# Side-chain changes in a minibinder against an ArsR-type protein

The target is an ArsR-type helix-turn-helix domain-containing protein from Arthrobacter psychrolactophilus; the sequence may represent just one domain.

Target: MPVVRTQPADRGPVSLAEIGADRATAAQVQKRMAALTDASRLDICRHLVNEPCTTAEIARRVGMSAPQVSRHLRRLRENGLLESSREGKHANHRLNLPVVYSLGYDLVSRITH

Starting binder, 69 residues: GYRRVIEALERLPRPDREFVRRLRRIVEENPGNREAMILVFKVFFRAFARGALSDEVEEEGMRFIYELQ

Backbone model:
Amino acid sequence: MPVVRTQPADRGPVSLAEIGADRATAAQVQKRMAALTDASRLDICRHLVNEPCTTAEIARRVGMSAPQVSRHLRRLRENGLLESSREGKHANHRLNLPVVYSLGYDLVSRITH
Amino acid sequence: GYRRVIEALERLPRPDREFVRRLRRIVEENPGNREAMILVFKVFFRAFARGALSDEVEEEGMRFIYELQ
């Protein structure tokens, strides 16, 4: 039985293809990347890394109108990059750090496997 | 605190399964602490980027991160 160093690339790092049932699909990766290609949405994400913020707080920090921010937040939320919760009269928005931090890994995994 | 633990973990030349267990523990012991989560993820992905993780350790670490989603 030969030792197969040339065992197909699809075998090692085969563990990458077999990591958890919760790995983002190719379609999810594509949509998440598309949601983040906008300079304003990236800037919004940067202000949400360390703490949740309301729409009004984000608008002030990025220099955009509240309606513009709301549209960007909806795009992020639709793709799992953002979660919102109601705190009193206003929604508080938080970046989904596990999704954001795994996105690059997921992209590479879809390219190399 | 957890910052000192993270600094020690950052310096490990060959992270093993205990590396992932210690990172997980930091997140679990500091619920809602976004700084701790960020530091834990950075340590893990820096080790990944420098090629220090065996396939087994990489898989275990990614499973942990996916569980948090």
């Amino acid at each position: 039985m030969p030792v197969v160093r040339t065992q197909p690339a699809d075998r090692g790092p085969v563990s990458l293809a077999e990591i958890g049932a919760d790995r983002a699909t190719a379609a999810q990766v594509q949509k998440r990347m598309a949601a983040l290609t906008d300079a304003s949405r990236l800037d919004i994400c940067r202000h949400l890394v360390n703490e949740p913020c309301t729409t009004a707080e984000i608008a002030r920090r990025v220099g955009m109108s509240a309606p513009q921010v709301s549209r960007h937040l909806r795009r992020l939320r639709e793709n799992g990059l953002l979660e919102s919760s109601r705190e009193g009269k206003h929604a508080n928005h938080r970046l989904n750090l596990p999704v954001v931090y795994s996105l690059g890994y997921d992209l590479v995994s879809r390219i190399t496997h | 605190g957890y910052r000192r633990v993270i600094e020690a973990l950052e310096r490990l030349p060959r992270p093993d399964r205990e590396f992932v267990r210690r990172l997980r523990r930091i997140v679990e012991e500091n619920p809602g602490n976004r700084e701790a989560m960020i530091l834990v993820f950075k340590v893990f992905f820096r080790a990944f980027a420098r090629g220090a993780l065996s396939d087994e350790v990489e898989e275990e670490g990614m499973r942990f991160i996916y569980e948090l989603q």

The site centred on a target helix presenting hydrophobic Leu97 and Pro98 and aromatic Tyr101 and Tyr105, flanked by another helix end and a long N-terminal loop. The binder's third and fourth helices lay against it. All structures and outcomes here were predicted by computation, and none was tested experimentally.

Each variant was made from, and compared with, the current lead, meaning the best design up to that point. Changes came in threes, so their individual effects could only be inferred. Residues belong to the binder unless assigned to the target.

## Asparagine in place of Arg14, valine in place of Phe48, histidine in place of Gln69

Predicted binding was improved, and this variant became the current lead. Val48, in helix 3, still packed against target Tyr105. Terminal His69, polar like glutamine, kept the hydrogen bonds to target Ser102 and the backbone of target Pro98. Loop position 14 made no lasting contact. These preserved contacts did not explain the gain.

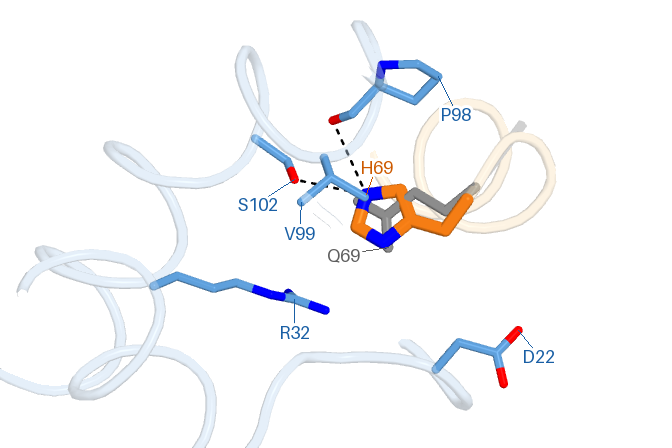
Histidine in place of Gln69 near target Pro98, Val99 and Ser102, with the old side chain gray, the new one orange and target residues blue. Throughout, dashed lines are the polar contacts of just the one model drawn; the text follows the consensus of the predictions, so the two can differ.

## Methionine in place of Glu59, tyrosine in place of Leu68, leucine in place of His69

The predicted effect was strongly negative, and no reliable binding arrangement emerged. Glu59 and Leu68, in helix 4, had touched target Leu16 and Pro98, respectively. Leucine cannot reproduce histidine's side-chain hydrogen bonding, and tyrosine may have crowded the proline.

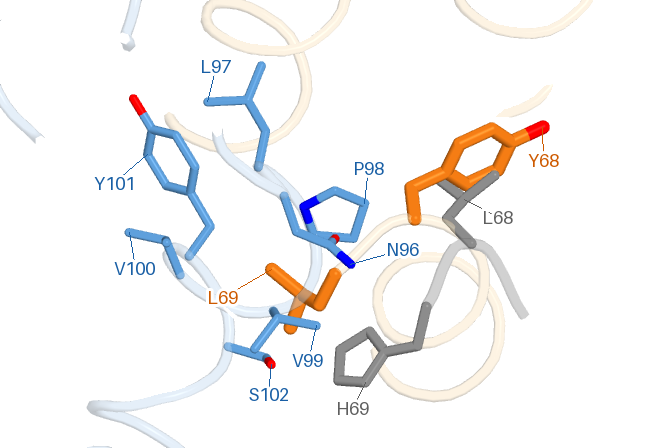
Leucine in place of His69 and tyrosine in place of Leu68, near target Pro98 and Ser102.

## Leucine in place of Ile38, phenylalanine in place of Ile65, glutamine in place of His69

This variant was expected to be a much weaker binder, with its placement uncertain. Ile38 had packed against target Val49, Leu97 and Tyr101, and Ile65 against target Pro98. Glutamine had already supported the terminal contacts in the starting design, so the reshaped hydrophobic side chains were likelier causes.

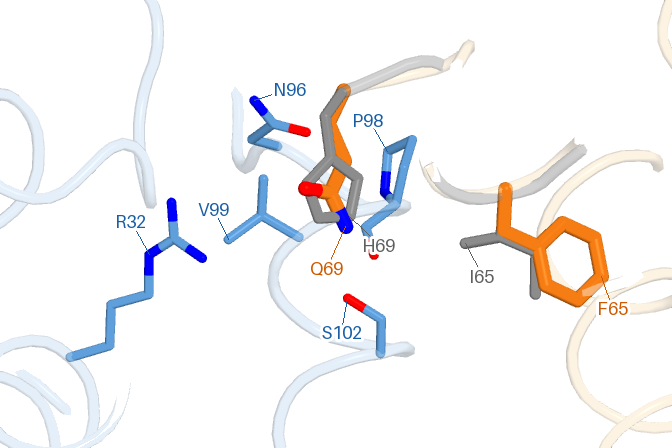
Glutamine in place of His69 and phenylalanine in place of Ile65, near target Pro98 and Ser102.

## Leucine in place of Arg34, methionine in place of Phe45, phenylalanine in place of Asp55

The modelled interaction became far weaker and lacked a dependable orientation. Arg34, in helix 3, had hydrogen-bonded to the backbone of target Leu48, Val49 and Leu95, which a leucine side chain cannot do. Methionine also removed the ring lying against target Tyr101 and Tyr105. Asp55 had made no stable contact.

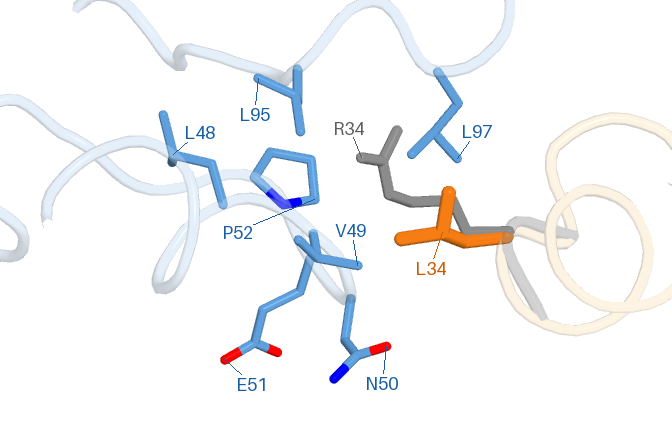
Leucine in place of Arg34, near target Leu48, Val49 and Leu95.

## Lysine in place of Arg34, isoleucine in place of Phe41, tyrosine in place of Leu68

Predicted binding was greatly reduced, leaving no convincing complex. Lysine keeps the charge but lacks arginine's broad guanidinium group, which can reach several backbone carbonyls at once. Beta-branched isoleucine might also have fitted poorly where Phe41 had covered target Leu97, Pro98 and Tyr101.

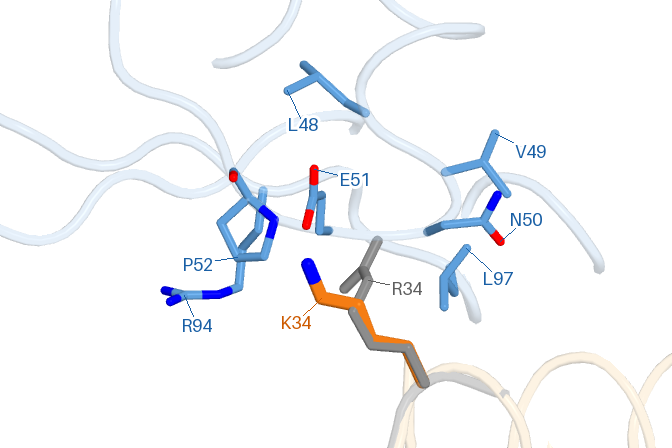
Lysine in place of Arg34, near target Leu48, Val49 and Arg94.

## Glutamine in place of Phe41, methionine in place of Lys42, phenylalanine in place of Val48

These changes were predicted to be highly deleterious, and the binder could not be placed reliably. Lys42 had only grazed target Tyr101, and phenylalanine at 48 had been accommodated before. Suspicion therefore fell on polar glutamine facing the hydrophobic patch around target Leu97.

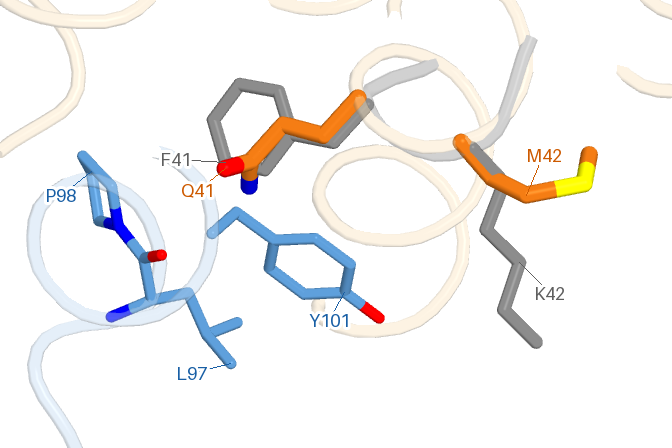
Glutamine in place of Phe41 and methionine in place of Lys42, near target Leu97, Pro98 and Tyr101.

## Lysine in place of Arg34, tyrosine in place of Ile38, phenylalanine in place of Leu68

A much weaker binder was expected, with no trustworthy binding geometry. Besides giving up arginine's bonding group, this variant put bulky rings where aliphatic side chains had met target Leu97 and Pro98, possibly crowding them.

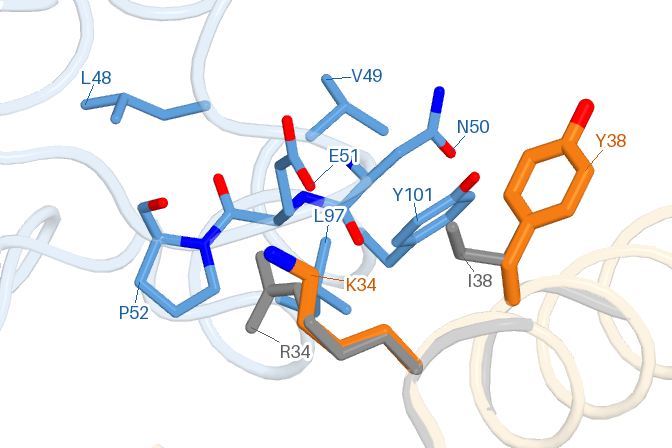
Lysine in place of Arg34 and tyrosine in place of Ile38, near target Val49, Leu97 and Tyr101.

## Threonine in place of Arg34, glutamine in place of Glu59, valine in place of Ile65

Predicted binding was reduced. Short Thr34 rested on target Asn50 without the backbone hydrogen bonds, and Val65 only brushed target Pro98 and Ser102. Gln59 moved from target Leu16 to Ile19 and hydrogen-bonded to target Tyr105, apparently too little compensation.

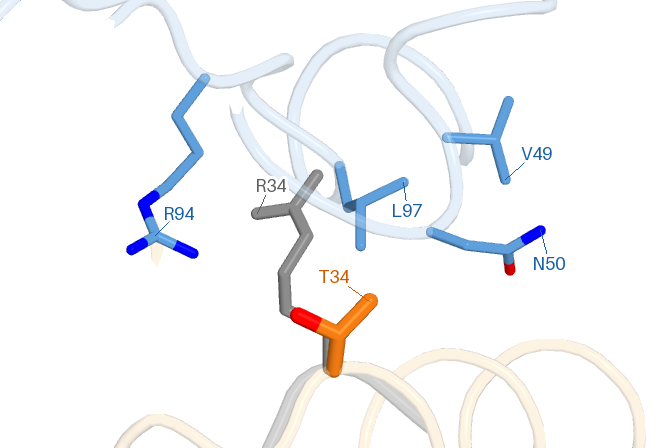
Threonine in place of Arg34, near target Val49, Asn50 and Leu97.

## Leucine in place of Phe41, glutamate in place of Arg50, arginine in place of Glu59

The predicted effect was positive, making this the current lead. Leu41 kept all three of phenylalanine's packing partners, while position 50 still had no persistent contact. Arg59 formed a salt bridge with target Glu18, plausibly helping by turning like charges into opposite ones.

The binder also shifted. Lys42, Phe45 and Asp55 gained packing on target Tyr101, Ser102 and Val14, respectively. Arg34 lost its bond to target Leu95, Ile38 left target Tyr101, and Ile65 drew away from target Pro98.

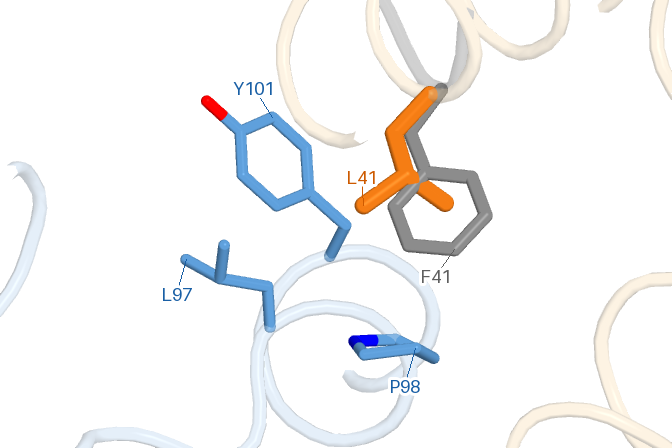
Leucine in place of Phe41, near target Leu97, Pro98 and Tyr101.

## Proline in place of Arg34, serine in place of Glu67, phenylalanine in place of Leu68

The modelled interaction weakened sharply. Pro34 touched target Asn50 but lost the backbone bonds, probably the main cost. Phe68 stayed on target Pro98 and gained a backbone hydrogen bond to target Asn96 as His69 lost one. Position 67 remained out of steady contact.

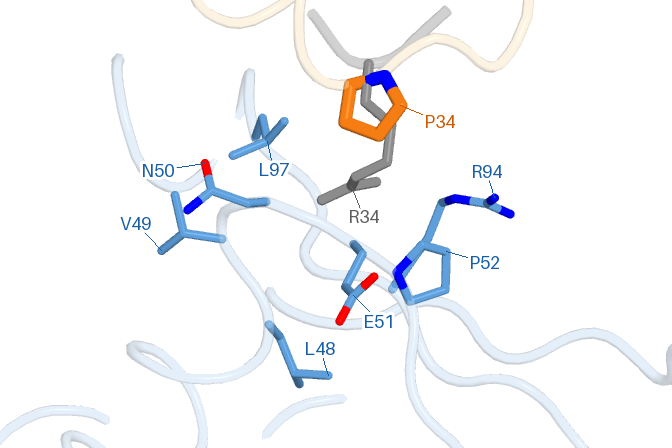
Proline in place of Arg34, near target Leu48, Val49 and Asn50.

## Leucine in place of Arg17, alanine in place of Val43, lysine in place of Arg63

Predicted binding was essentially unchanged, and the current lead was kept. Positions 17 and 43 did not engage the target. Lys63 packed on target Ile19 as arginine had, consistent with their similar hydrocarbon stems. Glu58 lost its salt bridge to target Arg11 without an evident net penalty.

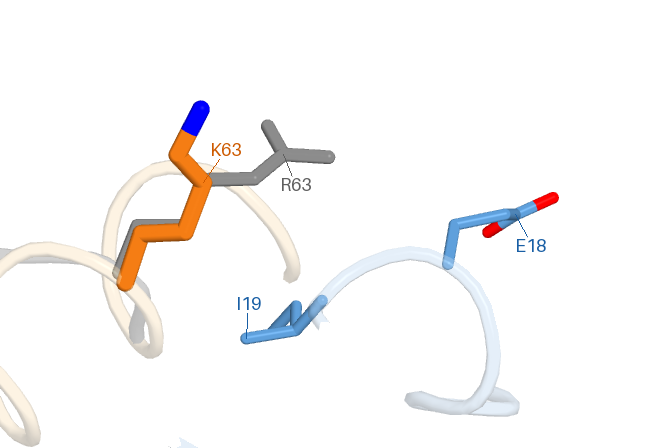
Lysine in place of Arg63, near target Glu18 and Ile19.

## Tryptophan in place of Glu58, tyrosine in place of Arg59, leucine in place of His69

This combination was predicted to be severely deleterious and gave no credible docked arrangement. Glu58 had paired with target Arg11 and hydrogen-bonded to target Tyr105 and the backbone of target Val14. The new side chains could supply neither that salt bridge, nor Arg59's with target Glu18, nor histidine's polar bonding.

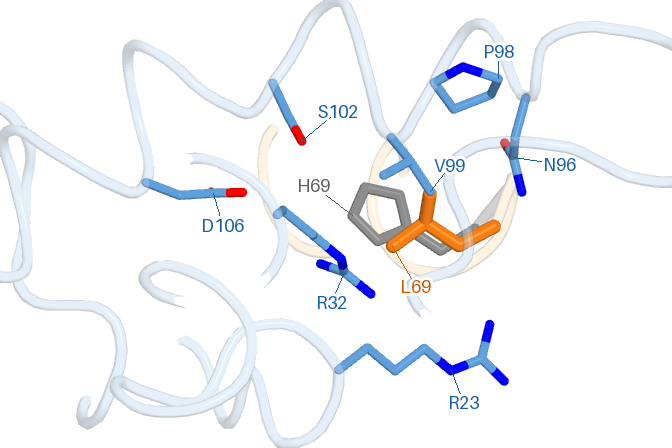
Leucine in place of His69, near target Asn96, Pro98 and Ser102.

## Arginine in place of Lys42, asparagine in place of Arg46, serine in place of Ala49

These helix 3 changes were predicted to be beneficial, and the variant became the current lead. Arg42 touched target Tyr101 more lightly than lysine had, Ser49 newly grazed target Gln7, and position 46 made no regular contact. Such faint contacts left the gain unexplained, although shedding a positive charge may have suited the target's arginine-bearing loop.

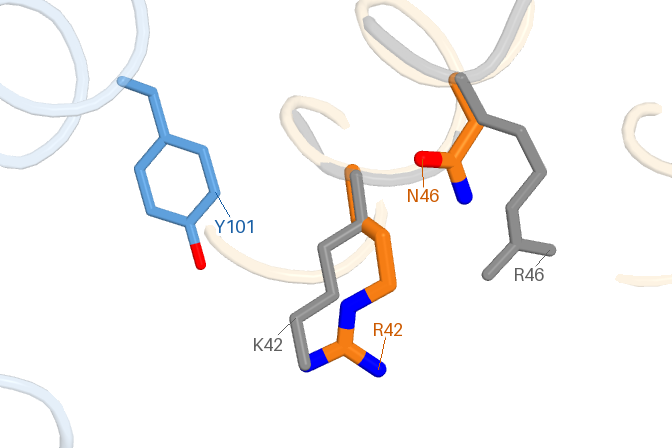
Arginine in place of Lys42 and asparagine in place of Arg46, with target Tyr101.

## Leucine in place of Phe19, glutamate in place of Asp55, tyrosine in place of Arg63

Predicted binding fell steeply, and the binder's position became uncertain. Asp55 had paired with target Arg11 and packed on target Val14, a fit that longer glutamate might have spoiled. Tyrosine put a rigid ring where Arg63 had met target Ile19. Phe19, in helix 2, had no steady target contact but may have supported the fold.

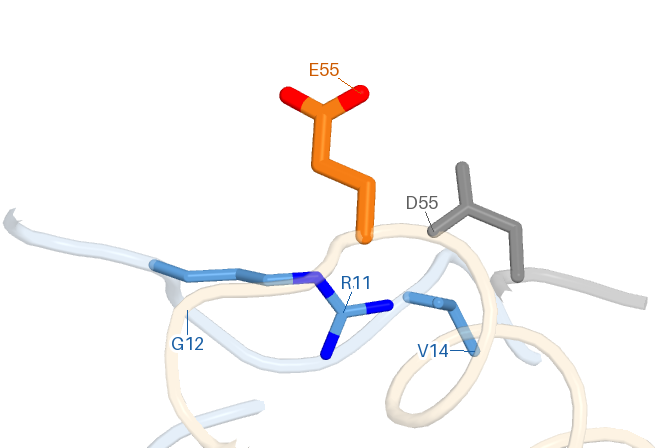
Glutamate in place of Asp55, near target Arg11, Gly12 and Val14.

## Lysine in place of Arg11, alanine in place of Arg63, asparagine in place of Tyr66

The predicted effect was markedly negative. Tyr66 had nestled among target Leu16, Ile19, Gly20, Arg23 and Ala24 and hydrogen-bonded to target Asp106; smaller asparagine merely brushed target Arg23. Ala63 lost target Ile19, and position 11 stayed uninvolved. The binder shifted, breaking the salt bridges from Glu50 to target Arg5 and from Asp55 to target Arg11.

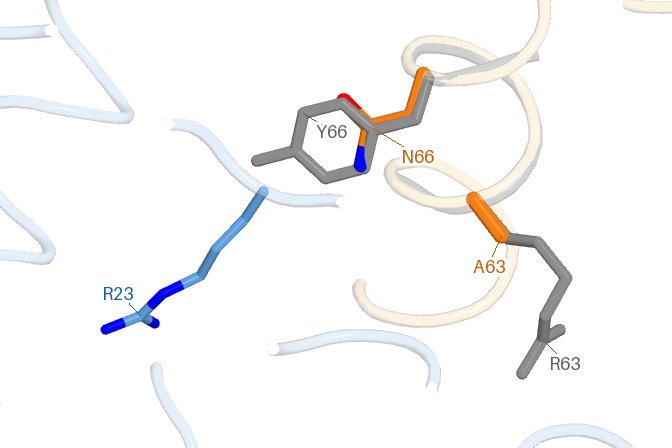
Asparagine in place of Tyr66 and alanine in place of Arg63, with target Arg23.

## Phenylalanine in place of Ile38, methionine in place of Arg63, alanine in place of Leu68

The variant was expected to bind far more weakly, and its orientation was unresolved. Phenylalanine may have been too large beside target Leu97, and alanine too small to cover target Pro98. Methionine could in principle have kept arginine's packing on target Ile19.

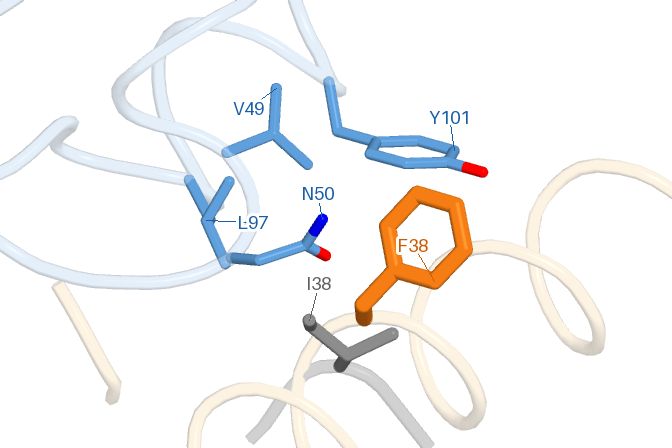
Phenylalanine in place of Ile38, near target Val49, Leu97 and Tyr101.

## Glutamine in place of Glu10, arginine in place of Gly51, glutamine in place of Arg63

The modelled interaction got weaker despite added contacts. Loop residue Gly51 had skimmed target Pro8 and Arg11; arginine packed on target Arg5 and hydrogen-bonded to the backbone of target Arg11. Arg42 gained a hydrogen bond to target Tyr101, Gln63 retained target Ile19, and position 10 stayed clear. Charge repulsion or loss of glycine's flexibility may have outweighed the gains.

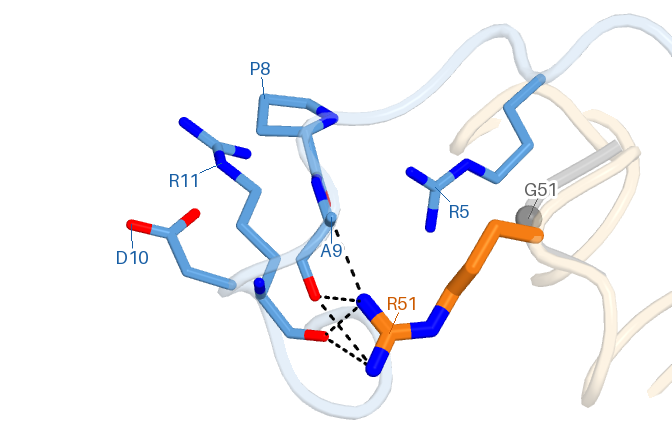
Arginine in place of Gly51, near target Arg5, Pro8 and Arg11.

## Glycine in place of Arg34, methionine in place of Val48, leucine in place of Glu50

Predicted binding was much reduced. Gly34 lost all of arginine's contacts, and uncharged Leu50 lost the salt bridge to target Arg5, probably releasing two anchors together. Met48 still met target Tyr105, but Asp55 and Met62 lost their packing on target Val14 and Leu16, respectively.

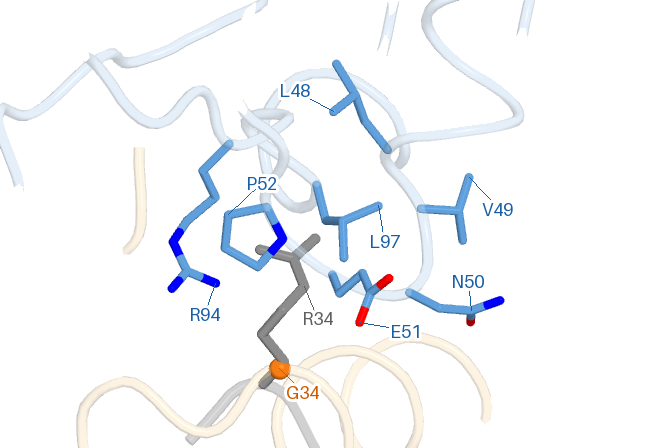
Glycine in place of Arg34, near target Leu48, Val49 and Leu97.

## Tryptophan in place of Glu10, phenylalanine in place of Leu41, asparagine in place of Ile65

The predicted effect was strongly negative, with no well-defined complex. Former contacts explained little: Glu10 had none that persisted, Ile65 only grazed target Pro98 and Ser102, and phenylalanine at 41 had covered the same target residues as leucine in earlier leads. Polar Asn65 or bulky Trp10 might have disturbed the binder's own packing.

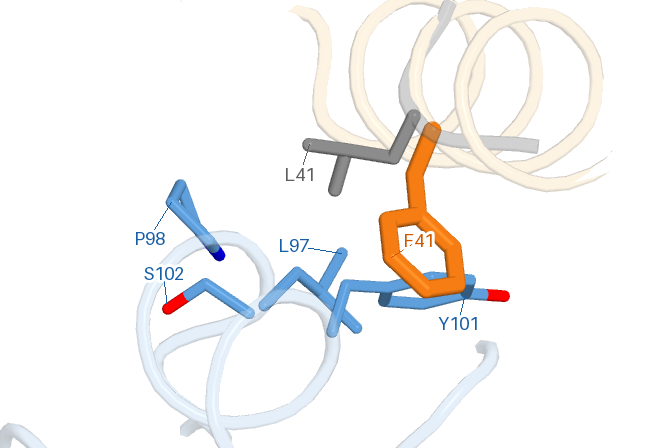
Phenylalanine in place of Leu41, near target Leu97, Pro98 and Tyr101.

## What the target asks of a binder

The best design carried Asn14, Leu41, Arg42, Asn46, Val48, Ser49, Glu50, Arg59 and His69. Its interface was confidently modelled, and its predicted binding was far better than that of the starting design.

Final binder: GYRRVIEALERLPNPDREFVRRLRRIVEENPGNREAMILVLRVFFNAVSEGALSDEVEREGMRFIYELH

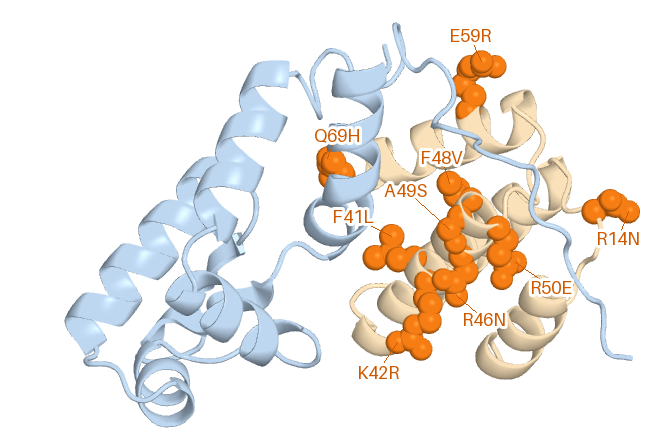
The final complex, with the target pale blue, the binder pale orange and side chains differing from the start as orange spheres.

The predictions favor a hydrophobic core along the target helix from Leu97 to Tyr105, supplied by binder Met37, Ile38, Leu41, Phe45, Val48, Met62 and Leu68. Around it they favor arginine at 34 for backbone hydrogen bonds, tyrosine at 66 for broad packing and bonding to target Asp106, and polar histidine or glutamine at 69. Acidic residues at 50, 55 and 58 complement target Arg5 and Arg11, while arginine at 59 and arginine or lysine at 63 suit the region around target Glu18 and Ile19.

With the caution that no change was tested alone, the predictions argue against replacing Arg34 even with lysine, shrinking Tyr66, putting aromatic rings at 38 or 68, placing polar residues at 41 or 65, or adding positive charge at 51.